# Mutating an antibody Fv against a sponge HEAT repeat protein

The target is a HEAT repeat domain-containing protein from Porifera, possibly just one domain of it.

Target sequence: MAHKKRSSRFVIPPLPKKCGDQTPDEILNLSRHPDPKERRRALHEMCPCQTLAEVDMLWDRIIEMTDDEDPIVRDQALHNLGDGSPKSLEYRILEVLEKRYNDKDKNVRKKARKMYTAYQHNGKWNVL

Starting Fv, numbered sequentially along each chain: VH: QVQLVQSGAEVKKPGSSVKVSCKASGGSFLNSSISWVRQAPGQGLEWMGGIGLLFGRTNYAQKFQGRVTITADESTSTAYMELSSLRSEDTAVYYCARGIFNNGSGNDKPIWGQGTMVTVSS VL: DIQMTQSPSTLSASVGDRVTITCRASQSISSFLAWYQQKPGKAPKLLIYKASTLQSGVPSRFSGSGSGTEFTLTISSLQPDDFATYYCQQMYIPPHTFGGGTKVEIK

Modelled complex:
């Protein structure tokens, strides 16, 4: 059931339906593609600043994708979390960073550690 | 293979405290979290709290806030749960449980300790 | 806290029956739900995580479905080993609350 009535948690006017050429449903379907390069592309094309009334579903999917079997997807999902995630997700993102802190992939591990260090010093996830 | 071994059964008087240990063996201690769950006789499972082993962050259920303290000792691979101001209603089996979801490390399966019976009686 | 309402609390069934147990969350938990089996005197055993992913070694007659607030555990053909108590647990945000349990009894 993709539709859920949003509580008034976000009172910002809706942004345009697409952030590139794809709708939120198309992006979510792509995020489940068997090819990890396509799953990574789905994450890359998610645009949190342009999310519609389904913003919680996109962020929930990004968090799920931090556990993807392929490290290129996990790396991109961490990047998405560092780029404008809502404050309400703070605890869940901390849990993600703890899970990935010693990831077997060197790049995922390095990114998780940088994000946690930035959070400890500044209260923000910025890793750029 | 990862195993969680808990300390033995305890009989306590009301008003005292109990500290249950949960020792992990076989595998990395820090790549997961430990939760504490209790079950009173004939009752359901009740989540008490947990600790992220690497960051040391704790969370407690509101019912136990102020009475429960969860800690971990990396050097001995042991987590602890201490419950204070015991009452007869705290009579239960106390379980520790390690991580429910895989975190990408292949062999990290959710596992439970054998349980520790704590009996609170006068 | 997220409340988990599990139904039914008790279910009588015969070997071979299809059994369905439901769990409802007081707010969306996405797919972050686990199902457990517990027998008397034993620790709970994980059956299903992420709502629908079967744990290694669990028989394929067990399945889970749902997302958001409504979840089901299904046993397609009940076996004698399946008479037990079943719990759901949300893993979305602490406290990681359990449902009240469903005892599956022999009819």
């Amino acid at each position: 059931m993709a539709h859920k009535k949003r509580s008034s948690r976000f009172v910002i006017p809706p942004l345009p339906k697409k952030c590139g050429d794809q709708t939120p449903d198309e992006i979510l379907n792509l995020s489940r593609h068997p090819d990890p390069k396509e799953r990574r592309r789905a994450l890359h094309e998610m645009c949190p600043c342009q999310t519609l009334a389904e913003v919680d579903m996109l962020w929930d999917r990004i968090i799920e994708m931090t556990d993807d079997e392929d490290p290129i997807v996990r790396d991109q999902a961490l990047h998405n979390l560092g780029d404008g995630s809502p404050k309400s997700l703070e605890y869940r993102i901390l849990e993600v960073l703890e899970k990935r802190y010693n990831d077997k992939d060197k790049n995922v591990r390095k990114k998780a550690r940088k994000m946690y260090t930035a959070y400890q010093h500044n209260g923000k996830w910025n890793v750029l | 293979q990862v195993q969680l071994v808990q300390s033995g059964a305890e009989v306590k008087k009301p008003g005292s405290s109990v500290k249950v240990s949960c020792k992990a063996s076989g595998g990395s201690f820090l790549n997961s979290s430990i939760s504490w769950v209790r079950q009173a006789p004939g009752q359901g499972l009740e989540w008490m709290g947990g600790i992220g082993l690497l960051f040391g962050r704790t969370n407690y259920a509101q019912k136990f806030q102020g009475r429960v303290t969860i800690t971990a000792d990396e050097s001995t691979s042991t987590a602890y749960m201490e419950l204070s101001s015991l009452r007869s209603e705290d009579t239960a089996v106390y379980y520790c449980a390690r991580g429910i979801f895989n975190n990408g490390s292949g062999n990290d399966k959710p596992i439970w300790g054998q349980g520790t019976m704590v009996t609170v009686s006068s | 806290d997220i409340q988990m309402t599990q139904s039914p609390s008790t279910l009588s069934a015969s070997v071979g029956d299809r059994v369905t147990i439901t769990c409802r969350a007081s707010q969306s938990i996405s797919s972050f739900l686990a199902w457990y089996q517990q027998k008397p005197g034993k620790a709970p055993k994980l059956l299903i995580y992420k709502a629908s992913t079967l744990q290694s070694g669990v028989p394929s007659r067990f399945s889970g479905s749902g997302s958001g607030t409504e979840f089901t555990l299904t046993i397609s053909s009940l076996q004698p080993d399946d008479f037990a108590t079943y719990y759901c647990q949300q893993m979305y945000i602490p406290p990681h609350t359990f449902g009240g349990g469903t005892k599956v009894e022999i009819k």

Every structure and binding outcome here is computed rather than measured.

## 1. VH L54I/F55L/G106R

In CDR-H2, Leu54 and Phe55 rest against the target's Glu98 and Tyr101, Phe55 also reaching Leu97 and Tyr116, while CDR-H3 Gly106 has no steady contact. What does replacing all three do?

Predicted affinity is essentially unchanged, so the starting design remains the current lead. The pose shifts, VH Leu55 loses Leu97, and VH Arg106 hydrogen-bonds to the target's Asp67 backbone. Gains and losses may cancel.

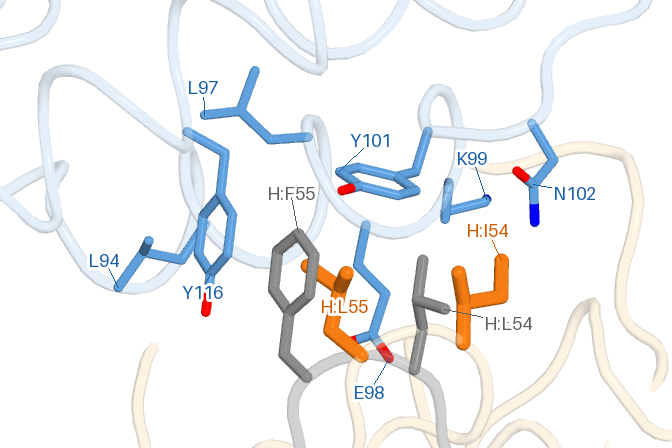
VH F55L/L54I near the target's Glu98, Tyr101 and Tyr116, with old side chains gray, new ones orange and target residues blue. Here and below, any dashes link polar atoms that lie close in one sampled model; some don't hold up in repeat predictions, and the text doesn't count them.

## 2. VH L54A/F55P/K109F

What if that CDR-H2 pair, whose backbones hydrogen-bond to the target's Glu98, becomes alanine and proline, and noncontacting CDR-H3 Lys109 becomes phenylalanine?

The variant is far less likely to bind, by the model, and no reliable pose emerges. Both CDR-H2 side chains shrink and proline lacks a backbone NH, which could undermine the hold on Glu98.

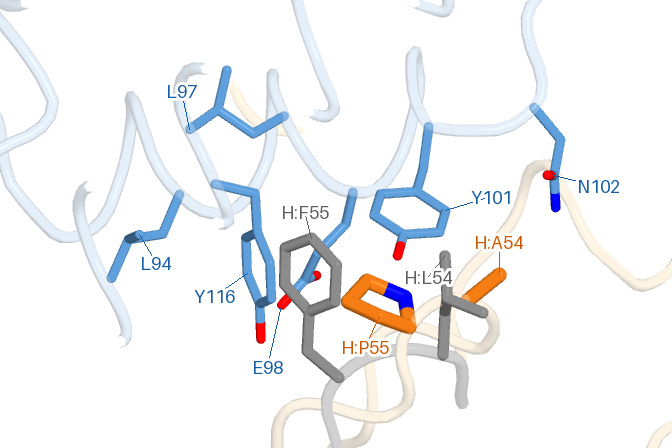
VH F55P/L54A beside the target's Leu97, Glu98 and Tyr101.

## 3. VH F55Y with VL S30D/S31E

VH Phe55 fills the target's Leu97/Tyr101/Tyr116 patch. In CDR-L1, Ser30 touches the target's Asp60 and Ser31 grazes Glu64. How do a hydroxyl and two acids fare?

They are predicted to diminish binding sharply, leaving the pose uncertain. The acids probably repel the target's carboxylates, and the hydroxyl may suit the patch poorly.

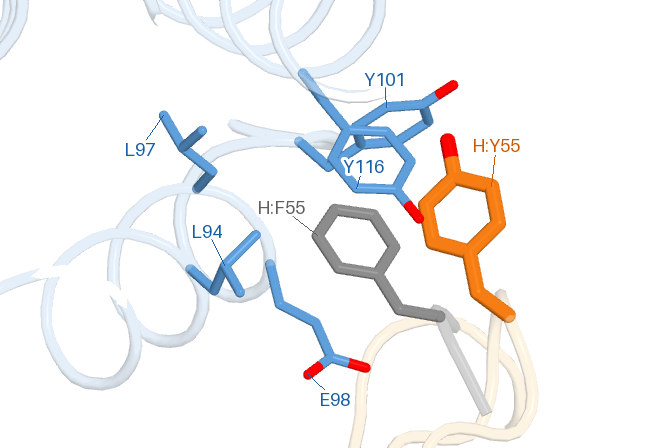
VH F55Y, laid onto the earlier pose, near the target's Leu97, Tyr101 and Tyr116.

## 4. VH L54N/G56N/G104M

In CDR-H2, Leu54 lies against the target's Glu98 and Tyr101, and Gly56 brushes Glu98; CDR-H3 Gly104 has no lasting partner. What do two amides and a methionine bring?

They are predicted to boost binding, and this variant becomes the current lead. VH Asn54 keeps leucine's contacts and adds hydrogen bonds to the target's Asn102 and Glu98 backbone. Salt bridges form from VH Asp108 to Lys99 and VL Lys50 to Glu64. VH Asn56 and Met104 make no steady contact, so any contribution is probably indirect.

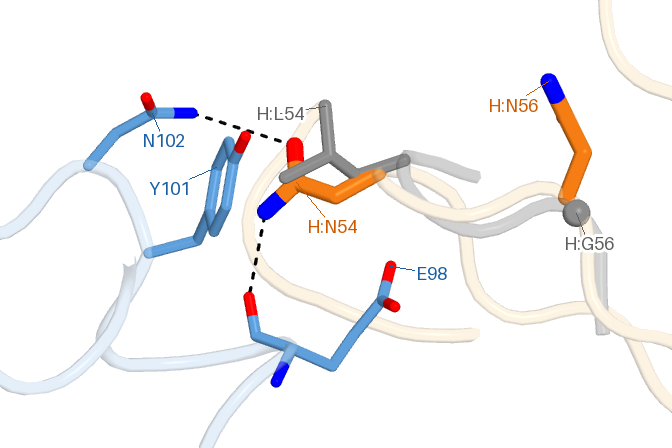
VH L54N/G56N beside the target's Glu98, Tyr101 and Asn102.

## 5. VH S32H/D108W with VL F32Y

VH Ser32 (CDR-H1) skims the target's Glu98, VH Asp108 pairs with Lys99, and VL Phe32 (CDR-L1) leans on Arg92. How do larger, ring-bearing replacements compare?

Predicted affinity is lower. VL Tyr32 adds a hydrogen bond to Arg92, but neither new VH residue engages the target. Losing the salt bridge, along with CDR-H3 contacts to Glu95 and Ile63, plausibly outweighs that gain.

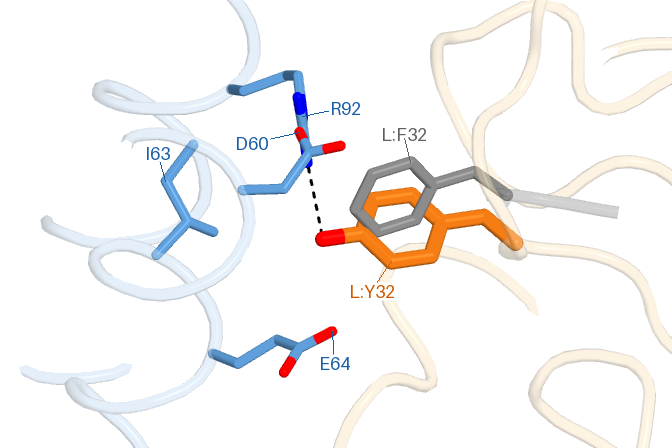
VL F32Y near the target's Asp60, Ile63 and Arg92.

## 6. VH L30Y/F55Y/N103W

CDR-H1 Leu30 grazes the target's Asn102, Phe55 occupies the Tyr101 patch, and CDR-H3 Asn103 touches Ile63. What happens with bigger side chains at all three?

This is a much poorer predicted binder, with no dependable pose. Crowding is possible, and F55Y has now appeared in two steep declines, though never alone.

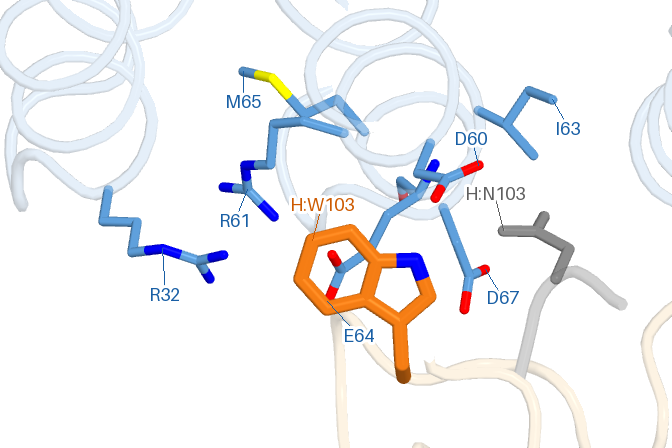
VH N103W, laid onto the earlier pose, near the target's Ile63, Glu64 and Asp67.

## 7. VH N54W/F101R/D108S

Asn54 hydrogen-bonds to the target's Glu98 and Asn102. In CDR-H3, Phe101 brushes Glu95 and Asp108 pairs with Lys99. What follows from changing these together?

Predicted affinity is far lower, and the model cannot place the Fv confidently. Tryptophan may be too bulky, while exchanging an acid for a nearby base could disfavor the approach to Lys99.

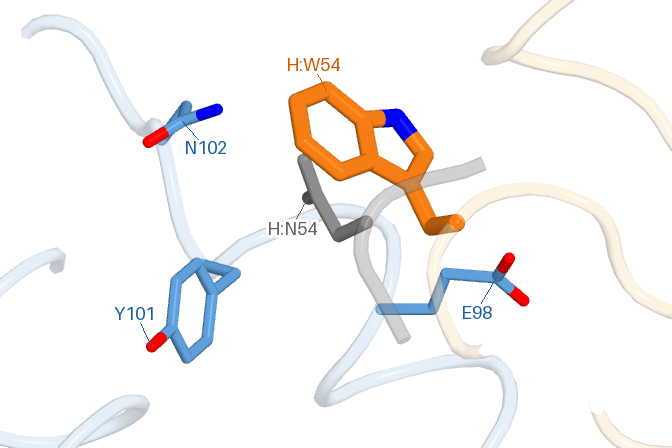
VH N54W beside the target's Glu98, Tyr101 and Asn102.

## 8. VH N54L/N102Q with VL F32A

VH Asn54 bonds to the target's Glu98 and Asn102, VH Asn102 (CDR-H3) to Arg92 and Glu95, and VL Phe32 rests on Arg92. What comes of restoring leucine, lengthening the CDR-H3 amide and removing the ring?

The variant is more likely to bind, by the model, and takes over as the current lead. VH Gln102 nestles against Ile63, Arg92 and Glu95, adding hydrogen bonds to Glu95 and the Arg92 backbone. VH Leu54 gives up asparagine's extra bonds, and VL Ala32 loses contact. Glutamine's reach probably helps, perhaps using room the ring vacates, but no variant isolates it.

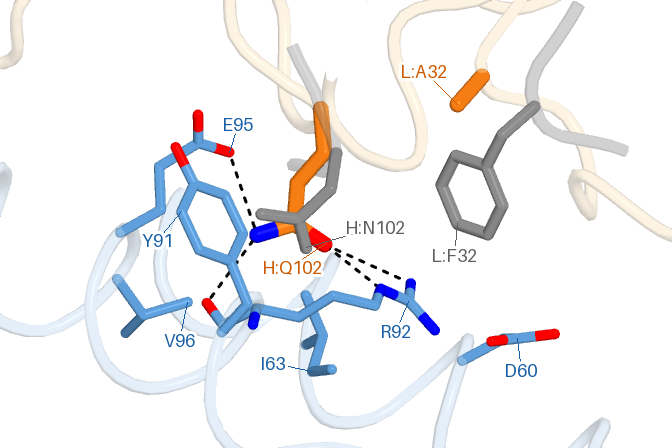
VH N102Q and VL F32A around the target's Ile63, Arg92 and Glu95.

## 9. VH N31S/L54V/F55Q

CDR-H1 Asn31 hydrogen-bonds to the target's Asn102, while Leu54 and Phe55 cover Glu98 and Tyr101. How does a smaller, more polar set perform?

It is predicted to diminish binding greatly, and no convincing pose remains. Glutamine is probably a poor substitute for a ring on this largely hydrophobic patch.

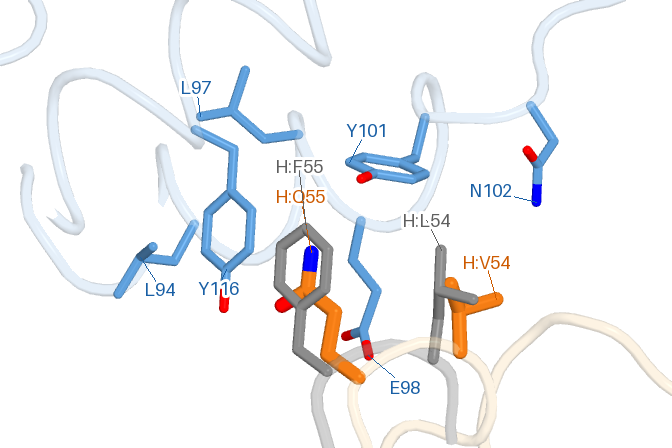
VH F55Q/L54V, laid onto the earlier pose, near the target's Leu97, Glu98 and Tyr101.

## 10. VL S30I/Y92F/P94Y

Ser30 hydrogen-bonds to the target's Asp60. In CDR-L3, Tyr92 bonds to Asp60 and Arg92, and Pro94 sits against Tyr91. What is the effect of replacing them?

The result is a far poorer predicted binder. VL Ile30 still touches Asp60, but VL Phe92 and Tyr94 only skim the target. The two missing hydroxyls likely matter, and VH Gln102 also loses its bonds to Arg92.

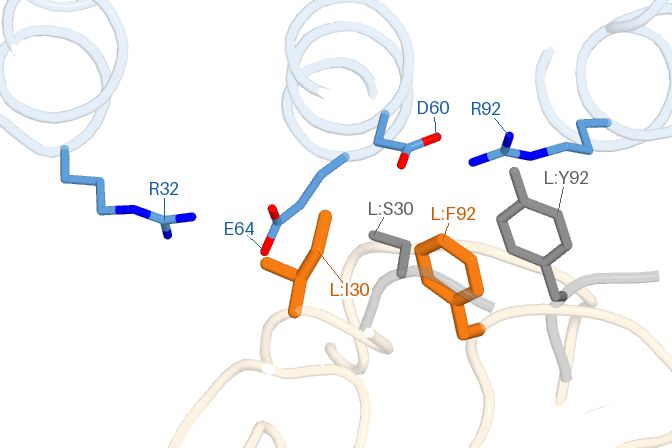
VL Y92F/S30I near the target's Asp60 and Arg92.

## 11. VH R57G/F101W/Q102P

CDR-H2 Arg57 lies on the target's Leu94, Phe101 on Glu95 and Lys99, and Gln102 bridges Arg92 and Glu95. Where do glycine, tryptophan and proline leave the design?

It is much less likely to bind, by the model, and has no trustworthy pose. Proline cannot reproduce glutamine's hydrogen bonds, and glycine offers Leu94 no side chain; either could contribute.

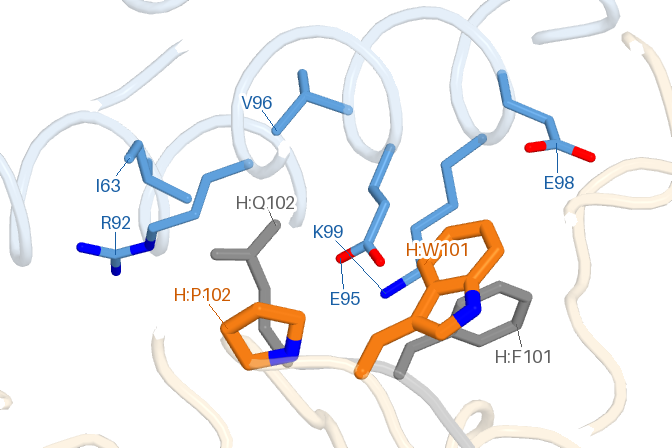
VH Q102P/F101W by the target's Arg92, Glu95 and Lys99.

## 12. VH L54G/F55P/Q102D

Leu54 and Phe55 hold the target's Glu98 and Tyr101, and Gln102 holds Arg92 and Glu95. What if all three shorten?

Predicted affinity is much lower, and the pose moves. VH Pro55 retains some packing, but both positions in CDR-H2 lose their backbone bonds to Glu98. VH Asp102 disengages, possibly repelled by Glu95.

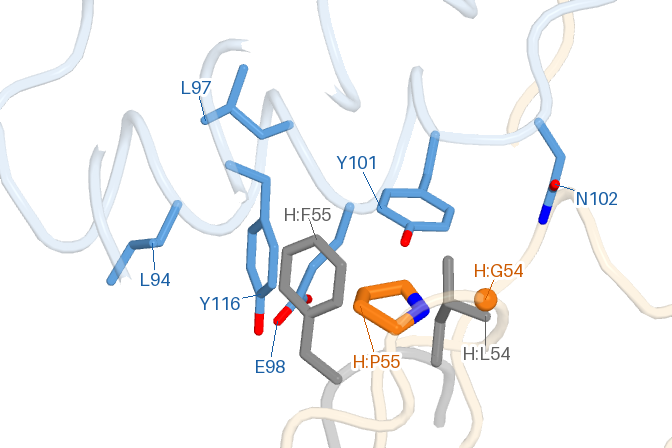
VH F55P/L54G near the target's Glu98, Tyr101 and Tyr116.

## 13. VH N56V/F101M with VL Y92I

VH Asn56 grazes the target's Glu98, VH Phe101 contacts Glu95 and Lys99, and VL Tyr92 bonds to Asp60 and Arg92. How do nonaromatic hydrophobic replacements do?

They make a poorer predicted binder. VH Val56 and Met101 preserve their predecessors' contacts, but VL Ile92 loses both hydrogen bonds and VH Gln102 loosens. As in variant 10, the loss of tyrosine is a likely cause.

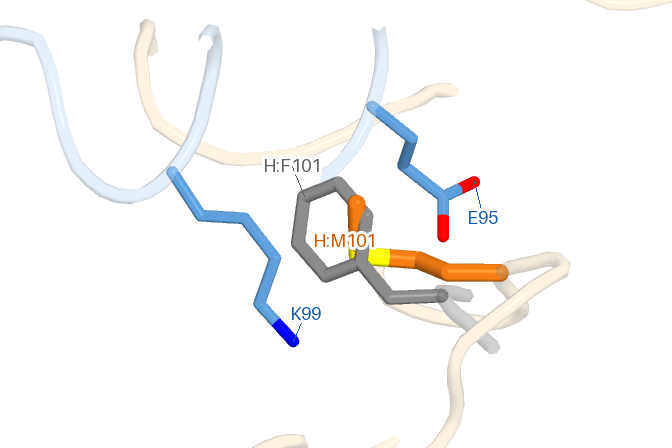
VH F101M beside the target's Glu95 and Lys99.

## 14. VH G52E/L53V/Q102R

In CDR-H2, Gly52 brushes the target's Glu98 and the Leu53 backbone bonds to it, while Gln102 engages Arg92 and Glu95. What do two charges and a valine change?

They are predicted to diminish binding severely, with no credible pose. Like charges may be responsible: VH Glu52 would sit near Glu98, and VH Arg102 near Arg92.

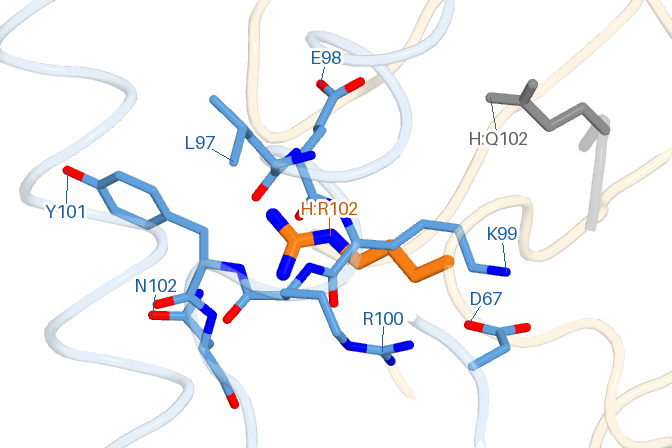
VH Q102R, laid onto the earlier pose, with the target's Asp67, Glu98 and Lys99.

## What the predictions favor

Variant 8 is the best overall, carrying VH G56N/N102Q/G104M and VL F32A. Its predicted affinity is far higher than the starting design's, with moderate confidence in the modelled interface.

Final Fv: VH: QVQLVQSGAEVKKPGSSVKVSCKASGGSFLNSSISWVRQAPGQGLEWMGGIGLLFNRTNYAQKFQGRVTITADESTSTAYMELSSLRSEDTAVYYCARGIFQNMSGNDKPIWGQGTMVTVSS VL: DIQMTQSPSTLSASVGDRVTITCRASQSISSALAWYQQKPGKAPKLLIYKASTLQSGVPSRFSGSGSGTEFTLTISSLQPDDFATYYCQQMYIPPHTFGGGTKVEIK

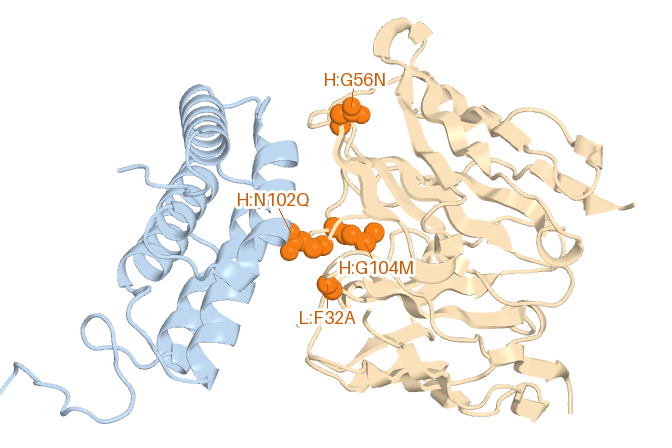
The final complex, with the target pale blue, the binder pale orange and side chains that differ from the start as orange spheres.

Since mutations came in groups, preferences at single positions are inferences. The predictions favor a CDR-H2 backbone that hydrogen-bonds to the target's Glu98, with a medium-sized residue at VH 54 (leucine, isoleucine or asparagine) and phenylalanine, or possibly leucine, at VH 55 against Tyr101 and Tyr116.

In CDR-H3, they favor glutamine at VH 102 between the target's Arg92 and Glu95, a hydrophobic side chain at VH 101, asparagine at VH 103 by Ile63, and aspartate at VH 108 opposite Lys99. The hydroxyls of VL Ser30 and Tyr92 suit the target's Asp60, and VL Pro94 fits against Tyr91.

They disfavor proline or polar groups at VH 55, very small or bulky residues at VH 54, proline or charge at VH 102, and acids facing the target's Asp60, Glu64 or Glu98.